Student: Which surface of the target, a YceI family protein from Leptospira, does this antibody Fv cover? Here are the sequences.

Target: MKYFALLFLISGITFTSAIRSESKRWTVNSGKVYFKSESSLETITGEGMTVSGWVDGKSKQIYIEVNLKDLKTPNRLQTSHLHDNYLETGLYPLAIFSGSVSEIKEQGEVKATGSLELHGKKKENVSLTGNLKKDSGSLELLSYFTIKLEDYNIQVPQLLIMKINPEIQVKVKLSLISE

Starting design: VH: QVQLVQSGAEVKKPGSSVKVSCKASGGSIRNLVISWVRQAPGQGLEWMGWIFLKQGATNYAQKFQGRVIITADESSNTAYMELNSLKSEDTAVYYCAKAFQPPGSTSPKSIQLYFEIWGQGTMVTVSS VL: DIVLTQTPLSLPVSLGDQASISCRSSQSLLDSMGDEVLHWYLQKPGQSPKLLIYKASYRHSGVPDRFSGSGSGTDFTLKISRVEAEDLGVYFCSQDLQDPRATFGAGTKLELK

Predicted starting complex, target first:
Amino acid sequence: MKYFALLFLISGITFTSAIRSESKRWTVNSGKVYFKSESSLETITGEGMTVSGWVDGKSKQIYIEVNLKDLKTPNRLQTSHLHDNYLETGLYPLAIFSGSVSEIKEQGEVKATGSLELHGKKKENVSLTGNLKKDSGSLELLSYFTIKLEDYNIQVPQLLIMKINPEIQVKVKLSLISE
Amino acid sequence: QVQLVQSGAEVKKPGSSVKVSCKASGGSIRNLVISWVRQAPGQGLEWMGWIFLKQGATNYAQKFQGRVIITADESSNTAYMELNSLKSEDTAVYYCAKAFQPPGSTSPKSIQLYFEIWGQGTMVTVSS
Amino acid sequence: DIVLTQTPLSLPVSLGDQASISCRSSQSLLDSMGDEVLHWYLQKPGQSPKLLIYKASYRHSGVPDRFSGSGSGTDFTLKISRVEAEDLGVYFCSQDLQDPRATFGAGTKLELK
């Protein structure tokens, strides 16, 4: 009865890989934020790189901070308007997401629920998703979501209402390292 | 988790129409972007179009414009693909599939056409 | 129209082999958000396609880590580090760069020698 053998297989053969990531605190090593307003008349894109924060695998808490002062678009005038007229980064230099996360596996989907503060306005009950990919001792997080400008009291001038989509597409890409 | 279940196989004559259903469970069809993709026997995949019921938006591949009608019914949680003026070259397996929509998105502009979940497929045979 | 060309069209392997499948695009697939909008699917015999890799290199939830994707611009590769029997079938690449529309490569059949 050699087969059964299987019996032994029993046990514990499978499993396990992700458990280590659950117990760690992960710190943002670097990050990139992209945004896009895509209307029928115009597409406006921009990016920024000043991202910090952490995800705690034990407490399942997350805190991500984006310093908005380095946000730019390909057009210098648009960049100036972004800072001075829309985001008002002199008054509100940070975007902050804080909340709780699902189990952190080194591969696959992760979910977060929390608040997003932008332009001096905090929106509660924001649910986000992302994908984690292991990369040589670090984790890469990729997340897509949208924001509505009106939720954050960001006004669009009437003259630009047809050129600016008030629903902004956002991509966040983070490199996370364990402590 | 969302699941997609399609109607059964159909045999049709040239010149007729077919309407394939795709019933969603585990989520409201209103909030899903449902795409239709077909595969002729022994051939590759061909995207036909999508519907996003929440925004009342559809988009059709140019090849099928004028022959395909994609609809959805919130009360039955079902999407439909109707293909008119059938020809023998329309013999294929027809799939519905869910595209990715970023959280918080209500705009068709943010749709990403990679298909996380597929229906089981519906064989449509067009023969005289 | 963006054309995706897959090579090889047929890839005979033995179980445990490493396999590599290429997808080449007629134009760059880098979008305005910095994504390479190239995706990979596996279709096993008699089944619907299943998403493996999206955005060139991200594994979909539940996909084993023996699958990896790489590439940028016009040249993309799917690798399987150790082929298992459940990996046999046809692999398709796809893209969705412009106006939410998708096109697919012709497929690469991964089969036993």

Tutor: It covers a run of strands bearing lysines, glutamates and aromatic side chains, mainly through CDR-H3, CDR-L1 and CDR-L2. All the structures and binding outcomes we discuss come from computation rather than measurement. Numbering is sequential along each chain; binder residues are marked VH or VL, and the rest belong to the target.

Student: VH Lys109 in CDR-H3 lies against Glu38, its backbone hydrogen-bonded to Gln169. VL Tyr58 in CDR-L2 rests on Lys133, Glu140 and Leu142, and hydrogen-bonds to Glu140. What happens to binding with VH Lys109→Leu and VL Tyr58→Asp?

Tutor: Predicted binding gets weaker, so the starting design remains the incumbent, our best so far. The leucine still meets Glu38, but the Gln169 bond goes. The aspartate forms a salt bridge with Lys133, yet sits near the like-charged Glu140 and abandons Leu142. Losing the ring's packing may be costly, though either substitution could be responsible.

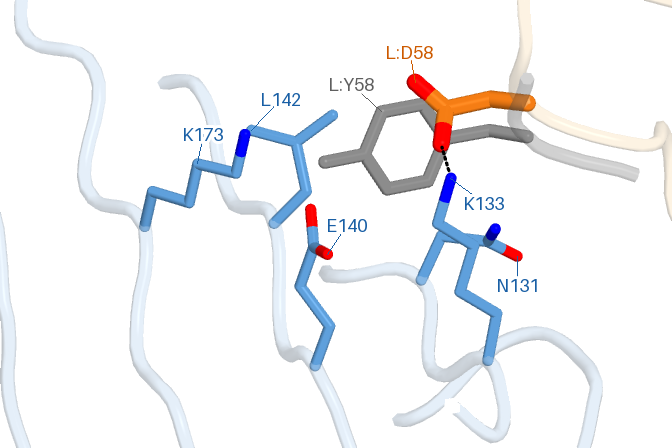
VL Tyr58→Asp beside Lys133, Glu140 and Leu142, with the old side chain gray, the new one orange and target residues blue. The close-ups each come from a single predicted structure, whose polar contacts are dashed; some don't hold up in repeat predictions, and the text doesn't count them.

Student: VH Phe100 in CDR-H3 touches Tyr144. VL Met33 in CDR-L1 nestles among Tyr34, Phe35, Lys36, Val170 and Lys171, with a backbone hydrogen bond to Lys171. How do VH Phe100→Ile and VL Met33→Asp alter recognition?

Tutor: Predicted recognition worsens sharply, and no reliable complex emerges from which to read contacts. Putting a short, charged group where methionine makes extensive nonpolar contact is a plausible cause, as is removing the ring beside Tyr144.

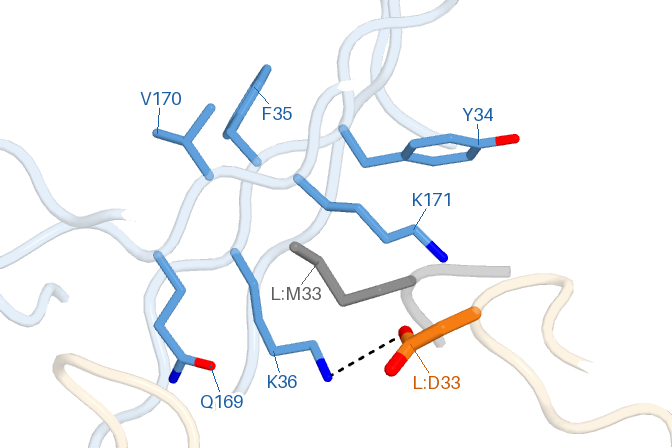
VL Met33→Asp among Tyr34, Phe35, Lys36, Val170 and Lys171.

Student: In CDR-H3, the backbone of VH Ser105 hydrogen-bonds to Thr146, while VH Ser107 grazes Asn165 and Glu167. In CDR-L2, VL Lys55 lies against Tyr144 and hydrogen-bonds to it, and VL Ser57 bonds to Lys133. Does a design with VH Ser105→Thr, VH Ser107→Asp, VL Lys55→Glu and VL Ser57→Phe outperform the incumbent?

Tutor: No, it is predicted to underperform badly, and its placement is too uncertain to interpret. An aspartate near Glu167 could be repelled, and the CDR-L2 hydrogen bonds may be lost, but no single cause can be picked out.

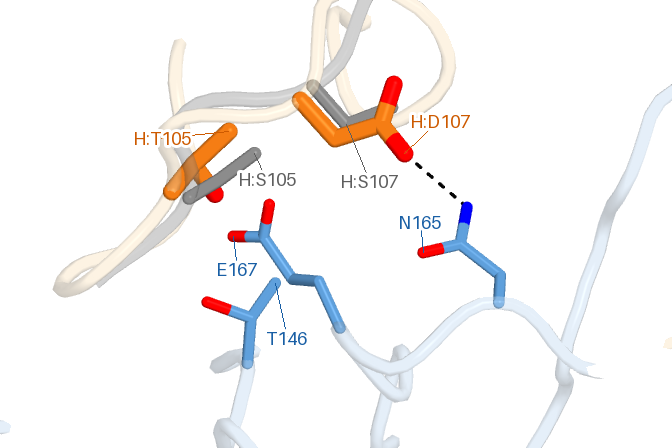
VH Ser107→Asp and VH Ser105→Thr near Thr146, Asn165 and Glu167.

Student: Back to VL Tyr58, on Lys133, Glu140 and Leu142. Can VL Tyr58→Trp alone be regarded as beneficial for engagement?

Tutor: Yes, it is predicted to be beneficial, and this design becomes the incumbent. Tryptophan gives up the hydrogen bond to Glu140 but keeps the old packing partners and adds Asn131, Leu132 and Leu141. The backbone of VL Val63 also gains a bond to Gln107. I infer that this patch rewards broad aromatic coverage, which fits the earlier aspartate result.

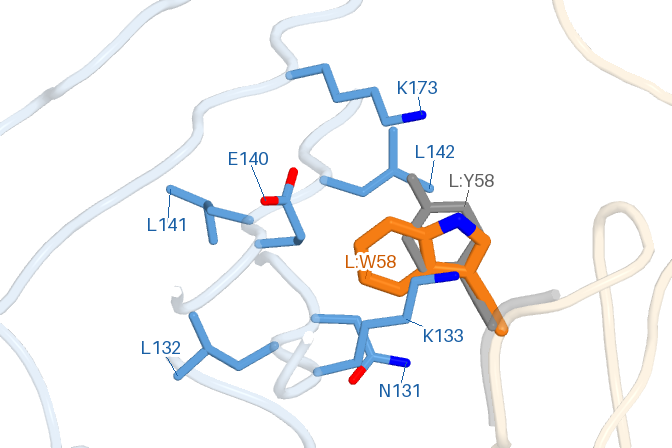
VL Tyr58→Trp with Asn131, Leu132, Lys133, Glu140, Leu141 and Leu142.

Student: VH Thr106 in CDR-H3 hydrogen-bonds to Glu167. In CDR-L1, VL Ser32 bonds to Lys36, VL Met33 occupies its niche, and VL Asp35 bonds to Tyr144 and forms a salt bridge with Lys171. How should VH Thr106→Arg, VL Ser32→Tyr, VL Met33→Ile and VL Asp35→Gln together rank against the incumbent?

Tutor: Far below it in predicted binding, with no trustworthy bound arrangement. Glutamine cannot keep the salt bridge, branched isoleucine may fit the niche poorly, and the bulkier arginine and tyrosine could crowd their neighbours. These remain possibilities only.

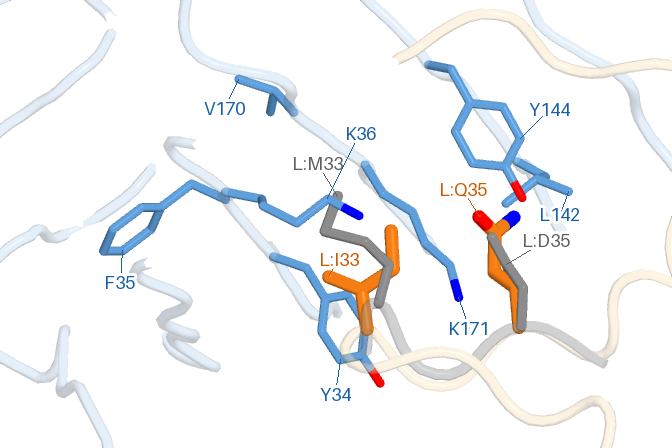
VL Met33→Ile and VL Asp35→Gln, overlaid on the incumbent's pose, near Tyr34, Lys36, Tyr144 and Lys171.

Student: VL Ser57 hydrogen-bonds to Lys133. What's VL Ser57→Arg likely to do to binding?

Tutor: Likely nothing, according to the prediction, so the incumbent stays. The hydrogen bond disappears and a positive charge now sits near Lys133. That sounds unfavorable, and the contacts don't explain why it is tolerated.

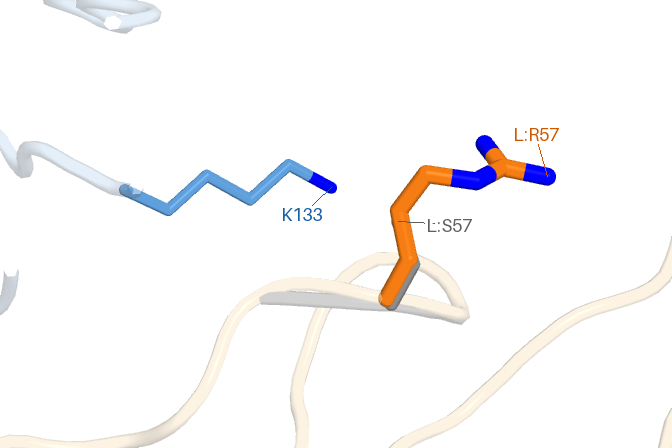
VL Ser57→Arg next to Lys133.

Student: VH Lys109 leans on Glu38. What happens if we go with VH Lys109→Arg?

Tutor: Predicted binding is roughly unchanged, and we keep lysine. Arginine hydrogen-bonds to the backbone of Glu38 and extends to Ser39, so extra contacts need not bring an advantage.

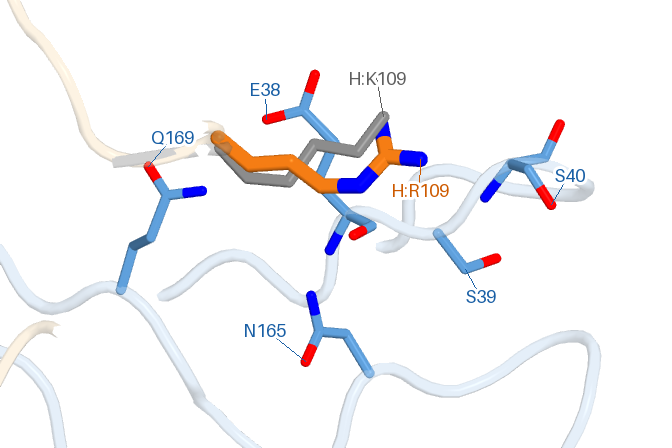
VH Lys109→Arg near Glu38, Ser39 and Ser40.

Student: With that lysine still on Glu38 and VL Met33 between Tyr34 and Lys171, how do VH Lys109→Tyr and VL Met33→Phe alter recognition?

Tutor: Predicted recognition is essentially unchanged, so neither is adopted here. The tyrosine meets Glu38 and Ser39 and bonds to the backbone of Ser40. The phenylalanine preserves methionine's contacts and also reaches Tyr144. The niche apparently has room for a ring.

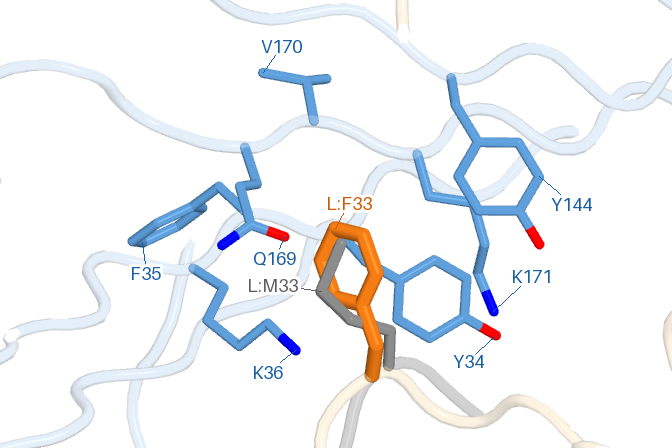
VL Met33→Phe among Tyr34, Phe35, Lys36, Tyr144 and Lys171.

Student: Take VH Lys109→Tyr and VL Met33→Phe again, and add VL Ser32→Asp and VL Gly34→Glu. The serine bonds to Lys36, and the glycine only brushes Lys171. Does this design outperform the incumbent?

Tutor: Yes, it is predicted to, and all four substitutions carry forward. VL Asp32 forms a salt bridge with Lys36 and touches Thr45. VL Glu34 forms another with Lys32 and both rests on and hydrogen-bonds to Tyr34, though it lies near Glu47. The rings sit much as in the previous design, while VH Pro103 loses contact with Leu128. Since the rings without the acids made no difference, the acidic pair probably supplies the gain by complementing the target's lysines.

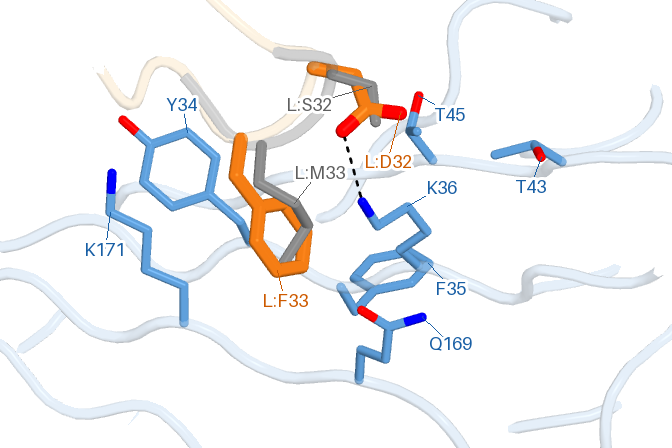
VL Met33→Phe and VL Ser32→Asp near Tyr34, Lys36, Thr45 and Lys171.

Student: VH Tyr109 now contacts Glu38, Ser39 and the backbone of Ser40. Is VH Tyr109→His beneficial for engagement?

Tutor: No, it is predicted to be inconsequential, and tyrosine stays. Histidine retains only the Glu38 contact, suggesting that the reach to Ser39 and Ser40 is worth little.

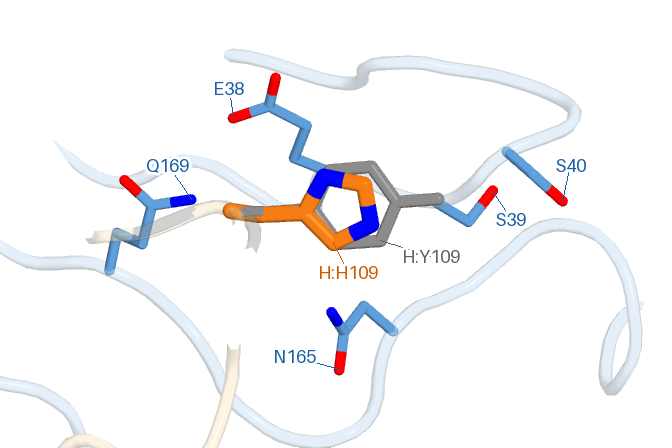
VH Tyr109→His near Glu38, Ser39 and Ser40.

Student: VH Leu53 in CDR-H2 makes no lasting target contact, and VH Gln112 in CDR-H3 skims Tyr144. VH Tyr109 spans Glu38 to Ser40, and VL Asp32 pairs with Lys36. Where do VH Leu53→Pro, VH Tyr109→Lys, VH Gln112→Phe and VL Asp32→Ser together rank?

Tutor: Level with the incumbent in predicted binding, so none is kept. The proline stays clear of the target, the lysine meets only Glu38, and the phenylalanine settles against Tyr144. The serine offers Lys36 a hydrogen bond in place of the salt bridge, and VL Lys55 loses its bond to Tyr144. Gains and losses may cancel, or VL Asp32 may be dispensable while VL Glu34 remains.

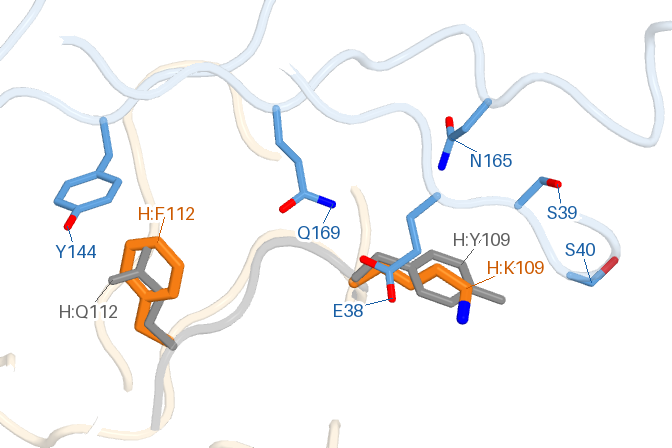
VH Tyr109→Lys and VH Gln112→Phe with Glu38, Ser39, Ser40 and Tyr144.

Student: VH Phe100 touches Tyr144, VH Thr106 bonds to Glu167, VH Ser110 in CDR-H3 rests on Gln169, and VL Ser57 bonds to Lys133. What are VH Phe100→Tyr, VH Thr106→Tyr, VH Ser110→His and VL Ser57→Asn likely to do?

Tutor: Likely diminish binding, by a large predicted margin. VH Tyr100 hardly reaches Tyr144, and VH Tyr106 lies against Glu167 with its backbone bond intact but without threonine's side-chain bond. The histidine contacts Thr146, Glu167 and Gln169, and the asparagine still bonds to Lys133. VL Arg59 loses its backbone bond to Asn131. Added bulk may strain the fit of CDR-H3, but the contacts don't fully account for so large a drop.

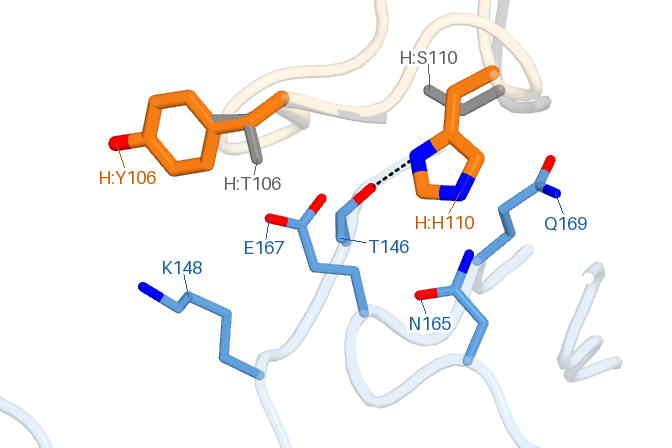
VH Ser110→His and VH Thr106→Tyr near Thr146, Glu167 and Gln169.

Student: VH Ser110 rests on Gln169, and the framework residue VL Tyr54 lies against Asn131 and hydrogen-bonds to it. What happens with VH Ser110→Ala and VL Tyr54→Phe?

Tutor: Predicted binding improves, making this the incumbent. Each substitution removes a hydroxyl while keeping the packing, so the bond to Asn131 goes. CDR-H3 loses its backbone bonds to Thr146, but VH Pro103 regains Leu128 and VH Ser107 settles on Glu167. VL Ser61 gains a bond to the backbone of Glu109. Perhaps the hydroxyls cost more to strip of water than they repaid, though neither substitution can be credited separately.

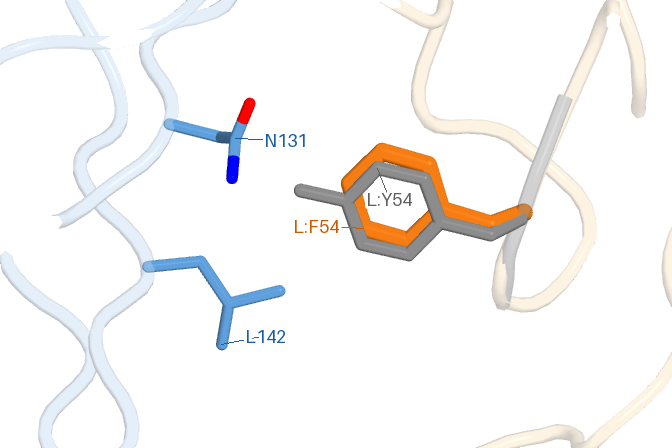
VL Tyr54→Phe beside Asn131 and Leu142.

Student: VH Tyr109 spans Glu38 to Ser40, with a backbone bond to Gln169, and VL Phe33 fills the niche between Tyr34 and Lys171. How does reverting them, with VH Tyr109→Lys and VL Phe33→Met, alter recognition?

Tutor: Predicted recognition is about the same, so the incumbent stands. Lysine keeps only Glu38, and methionine retains the niche contacts except Gln169. Some CDR-H3 backbone bonds to Thr146 return, while VL Lys55 loses its bond to Tyr144. This supports the earlier inference that these two rings are optional.

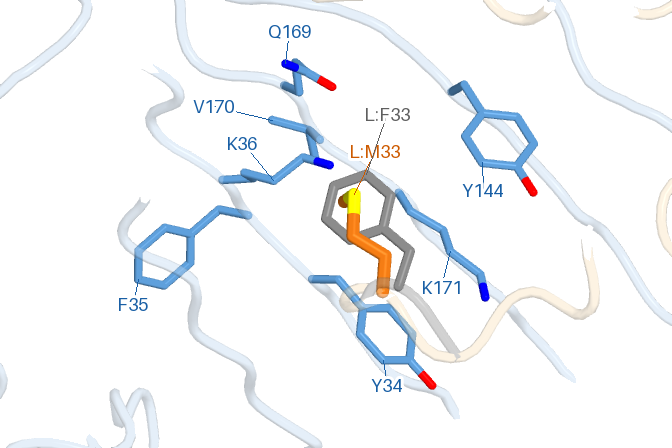
VL Phe33→Met among Tyr34, Phe35, Lys36, Gln169 and Lys171.

Student: Which design is best overall, then?

Tutor: The one carrying VH Lys109→Tyr and Ser110→Ala with VL Ser32→Asp, Met33→Phe, Gly34→Glu, Tyr54→Phe and Tyr58→Trp. It is predicted to bind far better than the start, with a confidently modelled interface.

Final design: VH: QVQLVQSGAEVKKPGSSVKVSCKASGGSIRNLVISWVRQAPGQGLEWMGWIFLKQGATNYAQKFQGRVIITADESSNTAYMELNSLKSEDTAVYYCAKAFQPPGSTSPYAIQLYFEIWGQGTMVTVSS VL: DIVLTQTPLSLPVSLGDQASISCRSSQSLLDDFEDEVLHWYLQKPGQSPKLLIFKASWRHSGVPDRFSGSGSGTDFTLKISRVEAEDLGVYFCSQDLQDPRATFGAGTKLELK

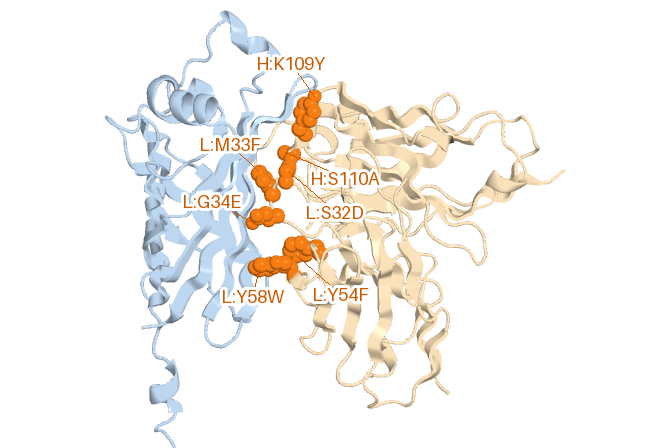
The whole final complex, with the target pale blue, the binder pale orange and side chains that differ from the start as orange spheres.

Student: What does this target want from a binder?

Tutor: The predictions favor a broad aromatic at VL 58 over the patch from Asn131 to Leu142, the clearest gain from a single substitution. In CDR-L1 they favor methionine or phenylalanine at VL 33, flanked by acids facing Lys32, Lys36 and Lys171. They also favor alanine at VH 110 together with phenylalanine at VL 54. VH 109 accepts lysine, arginine, tyrosine or histidine, and VL 57 tolerates arginine.

They argue for keeping VH Phe100 and VL Lys55 against Tyr144, VL Asp35 against Lys171, and small polar residues at VH 105 to 107 near Glu167. They argue against aspartate at VL 58, aspartate or isoleucine at VL 33, and bulk at VH 106 or 110. Those cautions come from designs with several substitutions, so each is provisional.